# Interface chemistry of an antibody Fv designed against a RelE/ParE family toxin

A helical surface that mixes many carboxylates with a few basic and aliphatic side chains sets a binder two tasks: covering the nonpolar groups, and leaving each charge with either water or a partner. The site examined here, on a type II toxin-antitoxin system RelE/ParE family toxin from Acidobacteriota, posed both.

Target sequence: MRVVFSSAAERDVKRALDFYLDEAGAEVADDFIDCLEAKLDRIKTNPEIYRVVAKDLRRAELDRYPYSIVYRIVNKSLIRVTTVRHHKQHPDFGLRR

Starting antibody Fv: VH: QVQLQQSGPELVKPGVSVKISCKASGYFNDYNAFYWVKQRPGQGLEWIGWISPYDGKTKYNEKFKGKATLTADTSSSTASMQLSSLTSEDSAVYFCARMTSSYHNYWGQGTSVTVSS VL: DIVLTQSPASLAVSLGQRATISCRASESVLLFSFNLLNWYQQKPGQPPKLLIYRASKLASGIPARFSGSGSRTDFTLTINPVEADDVATYYCQQSIGSKYTFGSGTKLEIK

Folding the sequences together gives this model.
């Protein structure tokens, strides 16, 4: 099972990393990436584990960060991540209030 | 404004331990780690490790495992480094630093440790 | 471990001229599209001062005559024009994998 990111999803990840590098430092940015990769591995292992939330899109929430992976199952061998969406209320949770 | 105040200079004999403190004042985020850096006279900068005051997570440069022990106390905004079994190789200035963001990088004034026989 | 190799070890430059300092990393310091490479200035008896972060971004309060460039493994700090206040030692530093290493330093002098 392969995972590909849309251009929009890549920009979403870059925006999140820019924020964490600016506000917290490299160790938090690394942990964000680890958390993202762990969730992607769960999606790759069981693509249907998260229910459809709109049309053919599914959403998986990250464990420690207020972000969700929005993806679709393109075929038996391919998953496309369409966005990495910040939850509507983006608190500076764990950084500042 | 953010400031880091380190404890004063230490003159010690070989074989003892010393504890250096670093107190942060002003706003900072609990996720912002305290970083420790060693500099011997006339030498470059050497990273020792960092500690997160939020959860106590640490990472050490392998060279300093067993030499340095990092602790932090969120309630007093203070990080400490204990250097054990001191030798002349440990004579240096030790800096603490904090990363509140990538463009804000705060350093303490340094603590001189002199190990004399 | 990522090793940072700076060159030259020392540099003498006339006032008003350009100084160029190189930093080469043994491995890429790229996290996604971000080069986790900083430049510091240190004067005797003082802590390091951040000049450039993420390879090319100017730190707060640093004059625009300091600039950084490069990507992945090859980076350059440029001081143009050099002023008397720039006499110091300069270090590059990387933070990939939350493991921090510094270059060996470059001492800048006025000739």
């Amino acid at each position: 099972m392969r995972v590909v990111f849309s251009s929009a999803a890549e920009r979403d990840v870059k925006r999140a990393l820019d924020f964490y590098l600016d506000e917290a430092g490299a160790e938090v940015a690394d942990d964000f990436i680890d958390c993202l990769e762990a969730k992607l591995d769960r999606i790759k292992t069981n693509p249907e584990i998260y229910r459809v939330v709109a049309k053919d899109l599914r959403r998986a929430e990250l464990d420690r960060y207020p972000y969700s992976i929005v993806y679709r199952i393109v075929n038996k061998s391919l998953i496309r991540v369409t966005t990495v969406r910040h939850h509507k209320q983006h608190p500076d949770f764990g950084l500042r209030r | 404004q953010v400031q880091l105040q380190q404890s004063g200079p230490e003159l010690v004999k070989p074989g003892v331990s010393v504890k250096i403190s670093c107190k942060a004042s002003g706003y900072f985020n609990d996720y912002n780690a305290f970083y420790w850096v060693k500099q011997r006279p006339g030498q470059g900068l050497e990273w020792i490790g960092w500690i997160s005051p939020y959860d106590g997570k640490t990472k050490y440069n392998e060279k300093f495992k067993g030499k340095a022990t990092l602790t932090a106390d969120t309630s007093s905004s203070t990080a400490s480094m204990q250097l054990s079994s001191l030798t002349s190789e440990d004579s240096a200035v030790y800096f603490c630093a904090r990363m509140t963001s990538s463009y804000h990088n705060y350093w303490g004034q340094g603590t001189s440790v002199t190990v004399s026989s | 471990d990522i090793v940072l190799t700076q060159s030259p070890a020392s540099l003498a430059v006339s006032l008003g001229q350009r100084a160029t300092i190189s930093c080469r990393a043994s491995e890429s310091v790229l996290l996604f599209s971000f080069n986790l490479l900083n430049w510091y200035q240190q004067k005797p008896g003082q802590p390091p001062k951040l000049l450039i972060y993420r390879a090319s971004k100017l730190a707060s309060g640093i004059p625009a005559r300091f600039s950084g460039s490069g990507s992945r493994t090859d980076f350059t700090l440029t001081i143009n024009p050099v002023e008397a206040d720039d006499v110091a030692t300069y270090y590059c530093q990387q933070s990939i994998g939350s493991k921090y290493t510094f270059g060996s330093g470059t001492k800048l002098e006025i000739k």

All structures and effects on binding were computed, and none was measured. Binder residues carry the prefix H: (heavy chain) or L: (light chain), and target residues carry none. Numbering runs sequentially along each chain. Each variant was made from the best design so far, called the template.

## 1. H:D30N/H:S101T

H:D30N/H:S101T was predicted to leave binding about the same. In CDR-H1, H:D30 had no stable partner, and its neutral amide counterpart only grazed R97. In CDR-H3, H:S101 brushed L21 and D22, whereas threonine brushed L21 alone. Although L:R54 gained packing against L21, both edited positions appeared peripheral, and the starting design remained the template.

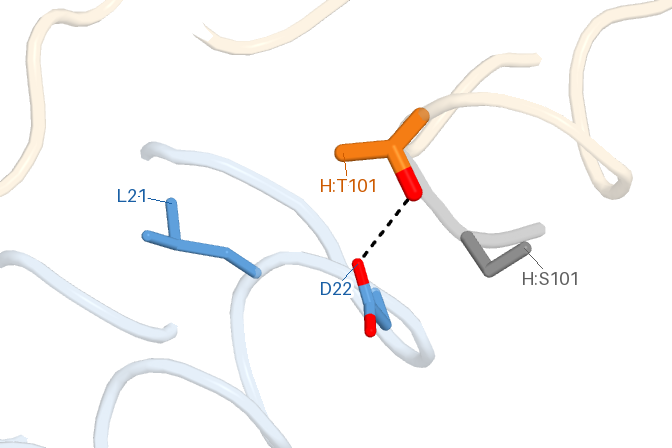
H:S101T near L21 and D22, with the old binder overlaid on the new pose (old side chain gray, new side chain orange, target residues blue). The close-ups each come from a single predicted structure, whose polar contacts are dashed; the text goes by what most predictions agree on, which may be fewer bonds.

## 2. H:Y27Q/L:Y100E

The H:Y27Q/L:Y100E variant was predicted to bind far worse and was dropped. H:Y27 had rested against R96, while L:Y100 in CDR-L3 lightly touched A26 and E27. No reliable pose emerged for the variant. A new carboxylate beside E27 may have been repelled, but loss of the ring against R96 could also have contributed.

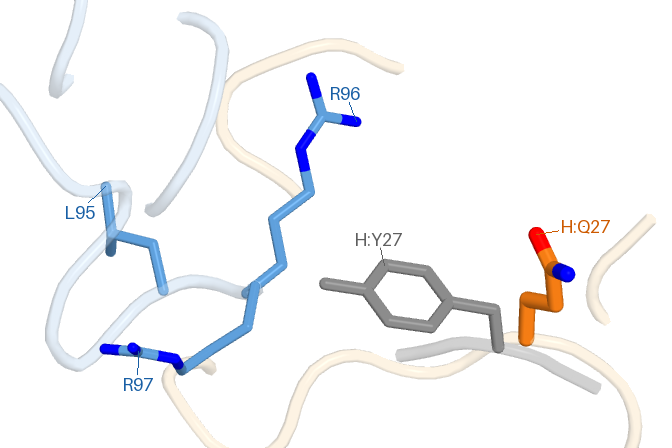
H:Y27Q overlaid on the template pose, with L95, R96 and R97.

## 3. L:G97N/L:S98I

L:G97N/L:S98I was expected to hurt binding severely and was not kept. In CDR-L3, L:G97 had skimmed D30, and L:S98 had packed against E27 while hydrogen-bonding to D30 through both backbone and side chain. The variant could not be placed with confidence. Branched isoleucine may have crowded the helix, or asparagine may have altered the loop.

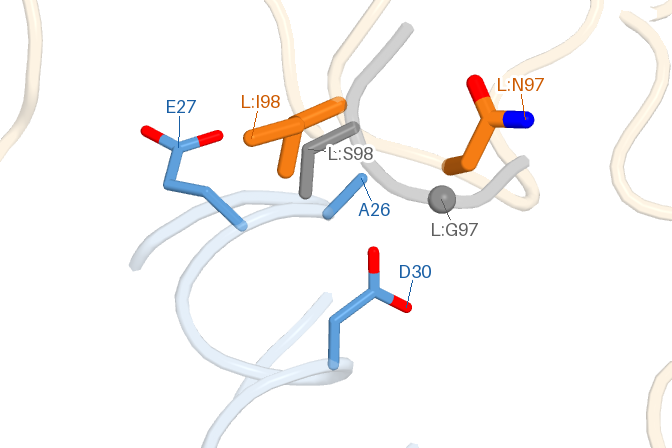
L:G97N/L:S98I overlaid on the template pose, with A26, E27 and D30.

## 4. L:S33W/L:R54H

L:S33W/L:R54H was predicted to impair binding greatly, so the template stood. L:S33 in CDR-L1 had made only glancing contact with K14, but L:R54 in CDR-L2 had formed salt bridges with D18 and D22. Histidine, shorter and mostly neutral, would be unlikely to sustain both. Without a dependable pose, that loss could not be separated from the bulk of tryptophan.

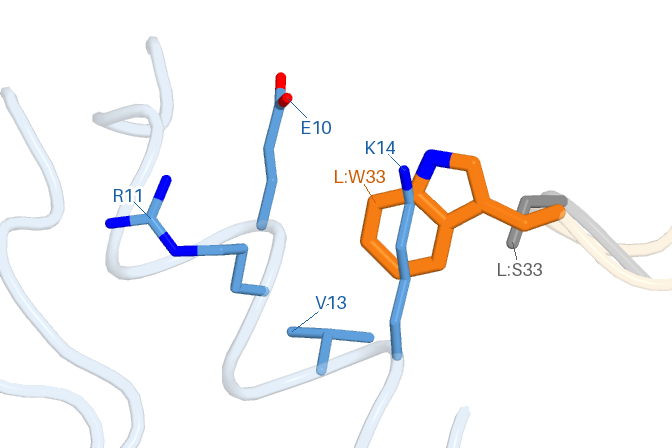
L:S33W overlaid on the template pose, with E10, R11, V13 and K14.

## 5. L:S33Y/L:Y100R

With L:S33Y/L:Y100R, the Fv was predicted to bind worse, and both edits were discarded. The original contacts were marginal, L:S33 with K14 and L:Y100 with A26 and E27, and the new pose was uncertain, so contacts explained little. An aromatic ring may have fitted poorly in place of L:S33, or L:Y100 may have supported its loop.

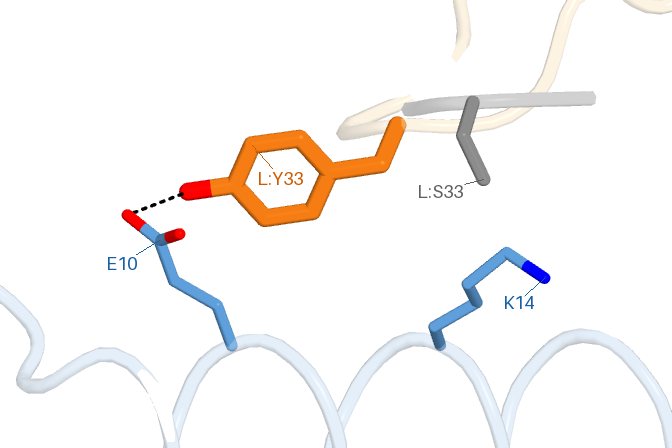
L:S33Y beside E10 and K14.

## 6. L:F34V/L:S98A

L:F34V/L:S98A was predicted to improve binding greatly, and this variant became the template. L:F34 had spanned K14, L17, D18 and L21, whereas valine met only L17. Alanine kept the packing of L:S98 against E27 but gave up its hydrogen bonds to D30. Elsewhere, H:Y103 lost contact with D22 and L:F32 with K14, while L:R54 gained packing against L21 and a hydrogen bond to the D18 backbone.

The smaller side chains may have let the light chain settle more favorably against the helices, although neither edit was tested alone. The serine hydroxyl was evidently dispensable, perhaps because its bond to D30 merely replaced bonds to water.

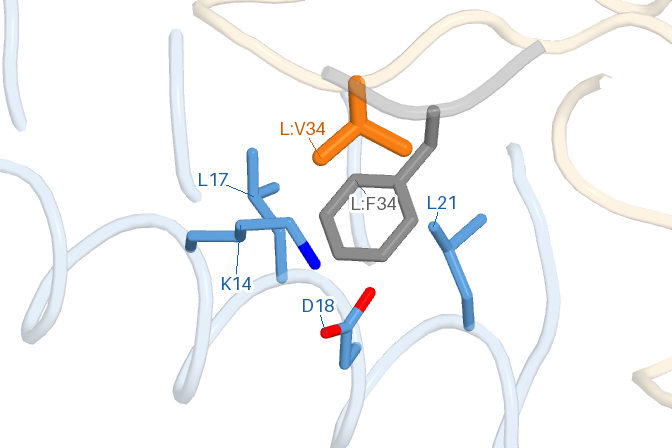
L:F34V with K14, L17, D18 and L21.

## 7. H:F28H/L:F32M

The Fv carrying H:F28H/L:F32M was predicted to bind far worse than the new template and was set aside. L:F32 had occupied a hydrophobic patch formed by F5, V13, L17 and I33. Methionine retained the aliphatic partners but lost F5, suggesting that a rigid aromatic ring suited the patch better than a flexible thioether. Neither H:F28 nor its replacement engaged the target steadily, though an effect on loop structure remained possible.

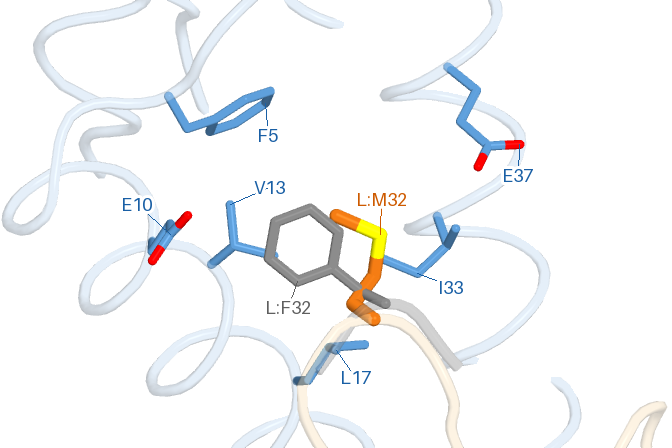
L:F32M among F5, V13, L17 and I33.

## 8. H:Y27L/H:Y54F

H:Y27L/H:Y54F was expected to hurt binding and was not carried forward. In this template H:Y27 had no persistent contact, and leucine made none either. Removing the hydroxyl from the previously unengaged H:Y54 in CDR-H2 gave packing against L95, but L:F32 lost L17. The new nonpolar contact may not have offset a disturbance at the hydrophobic patch.

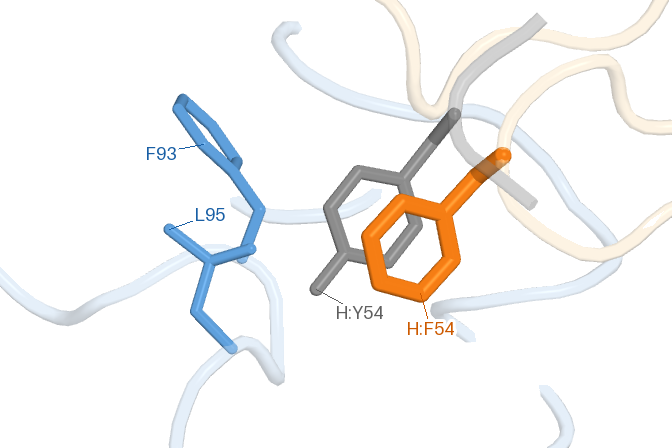
H:Y54F near F93 and L95.

## 9. H:N29D/H:Y35Q

H:N29D/H:Y35Q was predicted to impair binding severely, leaving the template unchanged. H:N29 had hydrogen-bonded to the E23 backbone, and H:Y35 to E27. The variant yielded no trustworthy pose, but both bonds were plausibly at risk. Aspartate lacks the amide donor and adds negative charge beside an acidic stretch, while glutamine has a shorter reach than tyrosine.

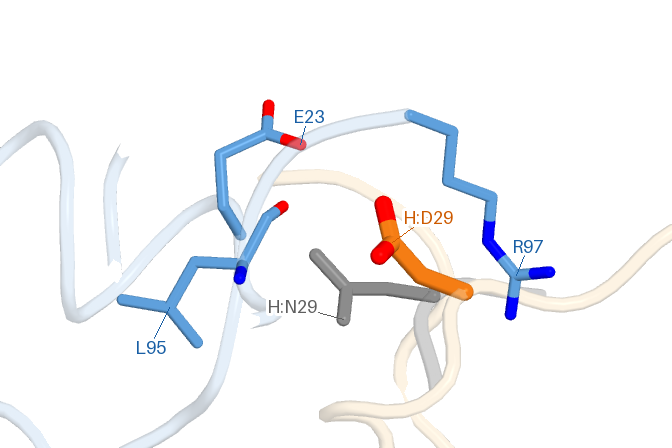
H:N29D overlaid on the template pose, with E23, L95 and R97.

## 10. H:T100V/L:R54V

The H:T100V/L:R54V variant was predicted to bind much worse and was rejected. H:T100 had hydrogen-bonded to the D22 backbone and packed against D22 and A24. L:R54 had paired with D18 and D22, bonded to the D18 backbone and lain against L21. Valine supplies neither hydroxyl nor charge, so the edits probably stripped polar partners from this end of the helix, although the variant's placement was unresolved.

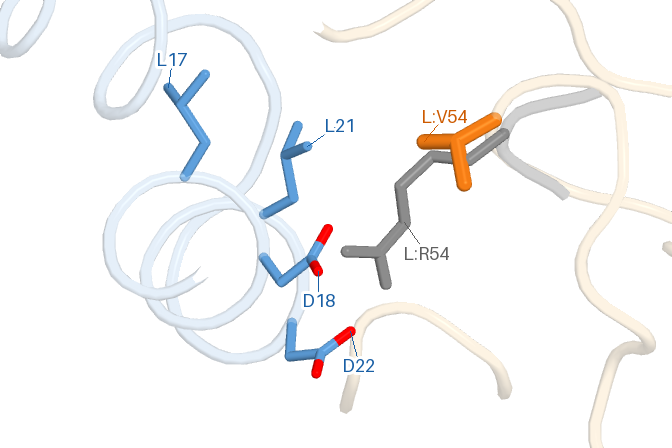
L:R54V overlaid on the template pose, with L17, D18, L21 and D22.

## 11. H:Y31D/H:T100V

H:Y31D/H:T100V was expected to hurt binding greatly and was discarded. H:Y31 had covered A24, F93 and L95, a nonpolar group with which aspartate made no lasting contact. Valine, despite resembling threonine in shape, lost the backbone hydrogen bond and only grazed D22. The pose shifted, and L:F32 parted from I33. Either edit could have driven that movement.

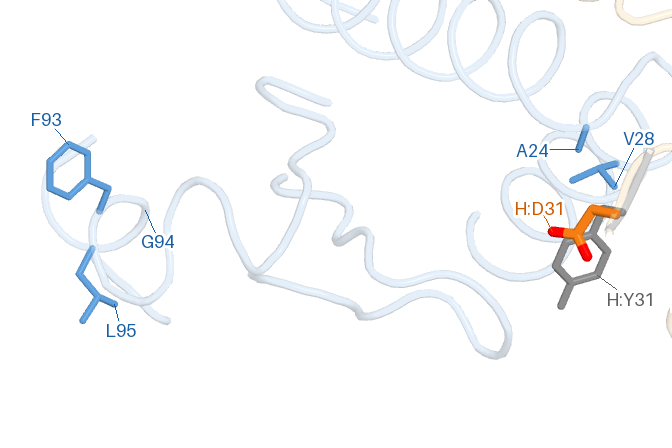
H:Y31D with A24, V28, F93, G94 and L95.

## 12. H:D30W/H:Y31V

With H:D30W/H:Y31V, the Fv was predicted to bind far worse, and the template was retained. Tryptophan, like H:D30, found no steady partner. Valine in place of H:Y31 kept A24 but no longer reached F93 or L95. H:N32 gained a hydrogen bond to the A24 backbone and L:V34 gained K14, while L:F32 lost L17. Together with variant 11, this suggested that the reach of the tyrosine ring mattered, though a cost from tryptophan was not excluded.

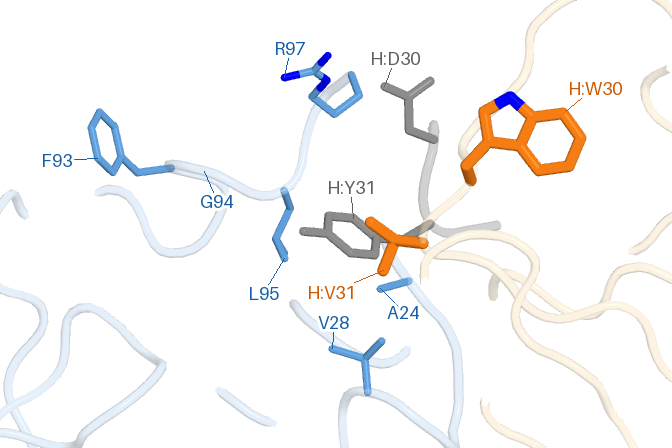
H:D30W/H:Y31V near A24, F93, L95 and R97.

## 13. L:S33L/L:G97R

L:S33L/L:G97R was expected to help binding, and both edits entered the template. Where serine had merely brushed K14, leucine packed against E10, R11 and K14, presumably along their aliphatic stems. Where glycine had skimmed D30, arginine formed salt bridges with D30, D34 and E37, carboxylates on successive turns of one helix. Both edits replaced marginal contacts with complementary ones, so either or both could have contributed.

New packing also joined H:A33 to E27, L:F32 to L36 and L:V34 to K14. H:N32 lost its bond to the E23 backbone, and L:L31 left A29.

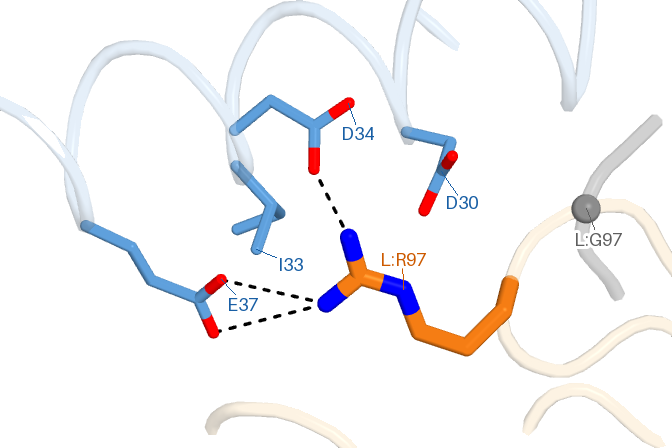
L:G97R with D30, I33, D34 and E37.

## 14. H:S102G/L:S95Y

The H:S102G/L:S95Y variant was predicted to bind better and became the template. H:S102 had hydrogen-bonded to D22 and, backbone to backbone, to L21, whereas glycine held no stable contact. In CDR-L3, tyrosine turned the light touch of L:S95 on A26 into packing. L:A98 exchanged E27 for A26, and L:L36 lost L21. Better cover of A26, or a more accommodating CDR-H3, may have outweighed the lost bonds, but the contacts did not settle this.

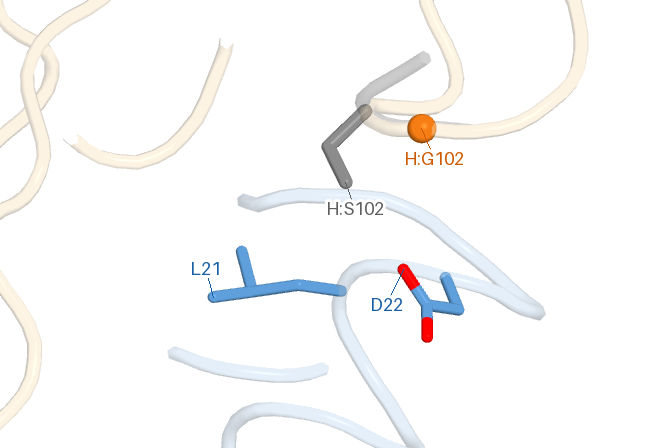
H:S102G beside L21 and D22.

## 15. H:A33H/L:L33A

H:A33H/L:L33A was predicted to impair binding and was not adopted. Histidine still packed against E27 but lacked the backbone hydrogen bond that H:A33 had made to it. Shortening L:L33 preserved contact with E10 while giving up R11 and K14. H:K59 also lost a salt bridge with D30. A new hydrogen bond from L:Y100 to E27, and the return of L:A98 from A26 to E27, apparently did not compensate.

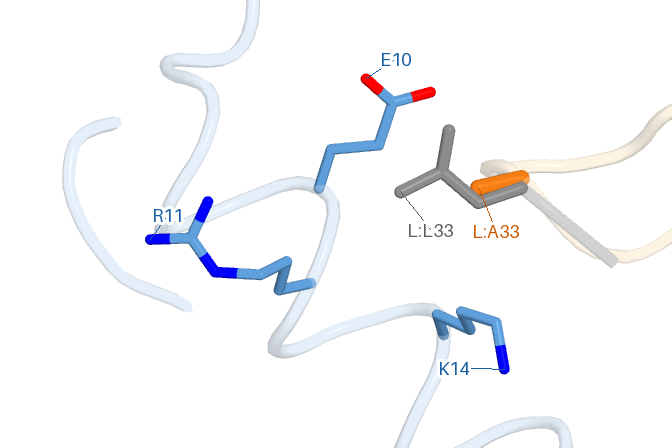
L:L33A with E10, R11 and K14.

## The final design and what the target favored

Variant 14 was the best design overall and was predicted to bind far better than the starting Fv, with a confidently modelled interface. It carried H:S102G/L:S33L/L:F34V/L:S95Y/L:G97R/L:S98A.

Final sequence: VH: QVQLQQSGPELVKPGVSVKISCKASGYFNDYNAFYWVKQRPGQGLEWIGWISPYDGKTKYNEKFKGKATLTADTSSSTASMQLSSLTSEDSAVYFCARMTSGYHNYWGQGTSVTVSS VL: DIVLTQSPASLAVSLGQRATISCRASESVLLFLVNLLNWYQQKPGQPPKLLIYRASKLASGIPARFSGSGSRTDFTLTINPVEADDVATYYCQQYIRAKYTFGSGTKLEIK

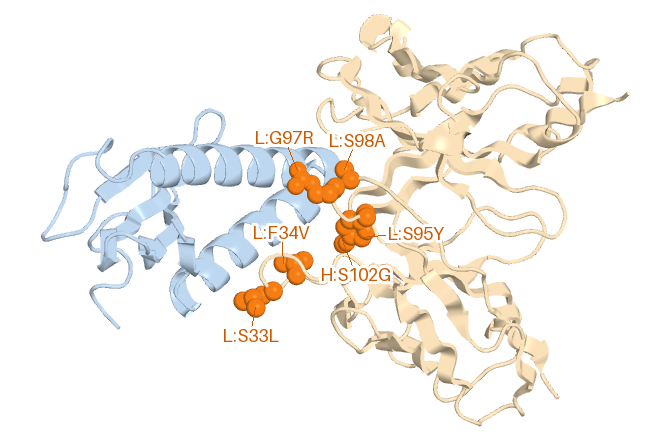
The final complex, with the target pale blue, the binder pale orange and side chains that differ from the start as orange spheres.

Because edits came in pairs, preferences at single positions remained inferences. The predictions favored basic side chains opposite the acidic clusters: L:R54 at D18 and D22, L:R97 at D30, D34 and E37, and H:K59 at D30. They also favored aromatic L:F32 against F5, V13, I33 and L36, with aliphatic L:L31, L:L33 and L:V34 along the helix from E10 to L17. Near A26, the ring of L:Y95 and the small L:A98 suited the surface. In the heavy chain, H:A33, H:Y35 and H:W50 held E27 through hydrogen bonds and packing, and H:T100 met A24. Keeping H:Y31 was also favored in an earlier template, although it was not among the final contacts.

The predictions disfavored variants that removed L:R54, the ring of L:F32 or the hydroxyl of H:T100. They also weighed against those that replaced L:Y100, put an aromatic residue at L:33 or isoleucine at L:98, or brought new carboxylates toward the acidic stretch from D22 to E27.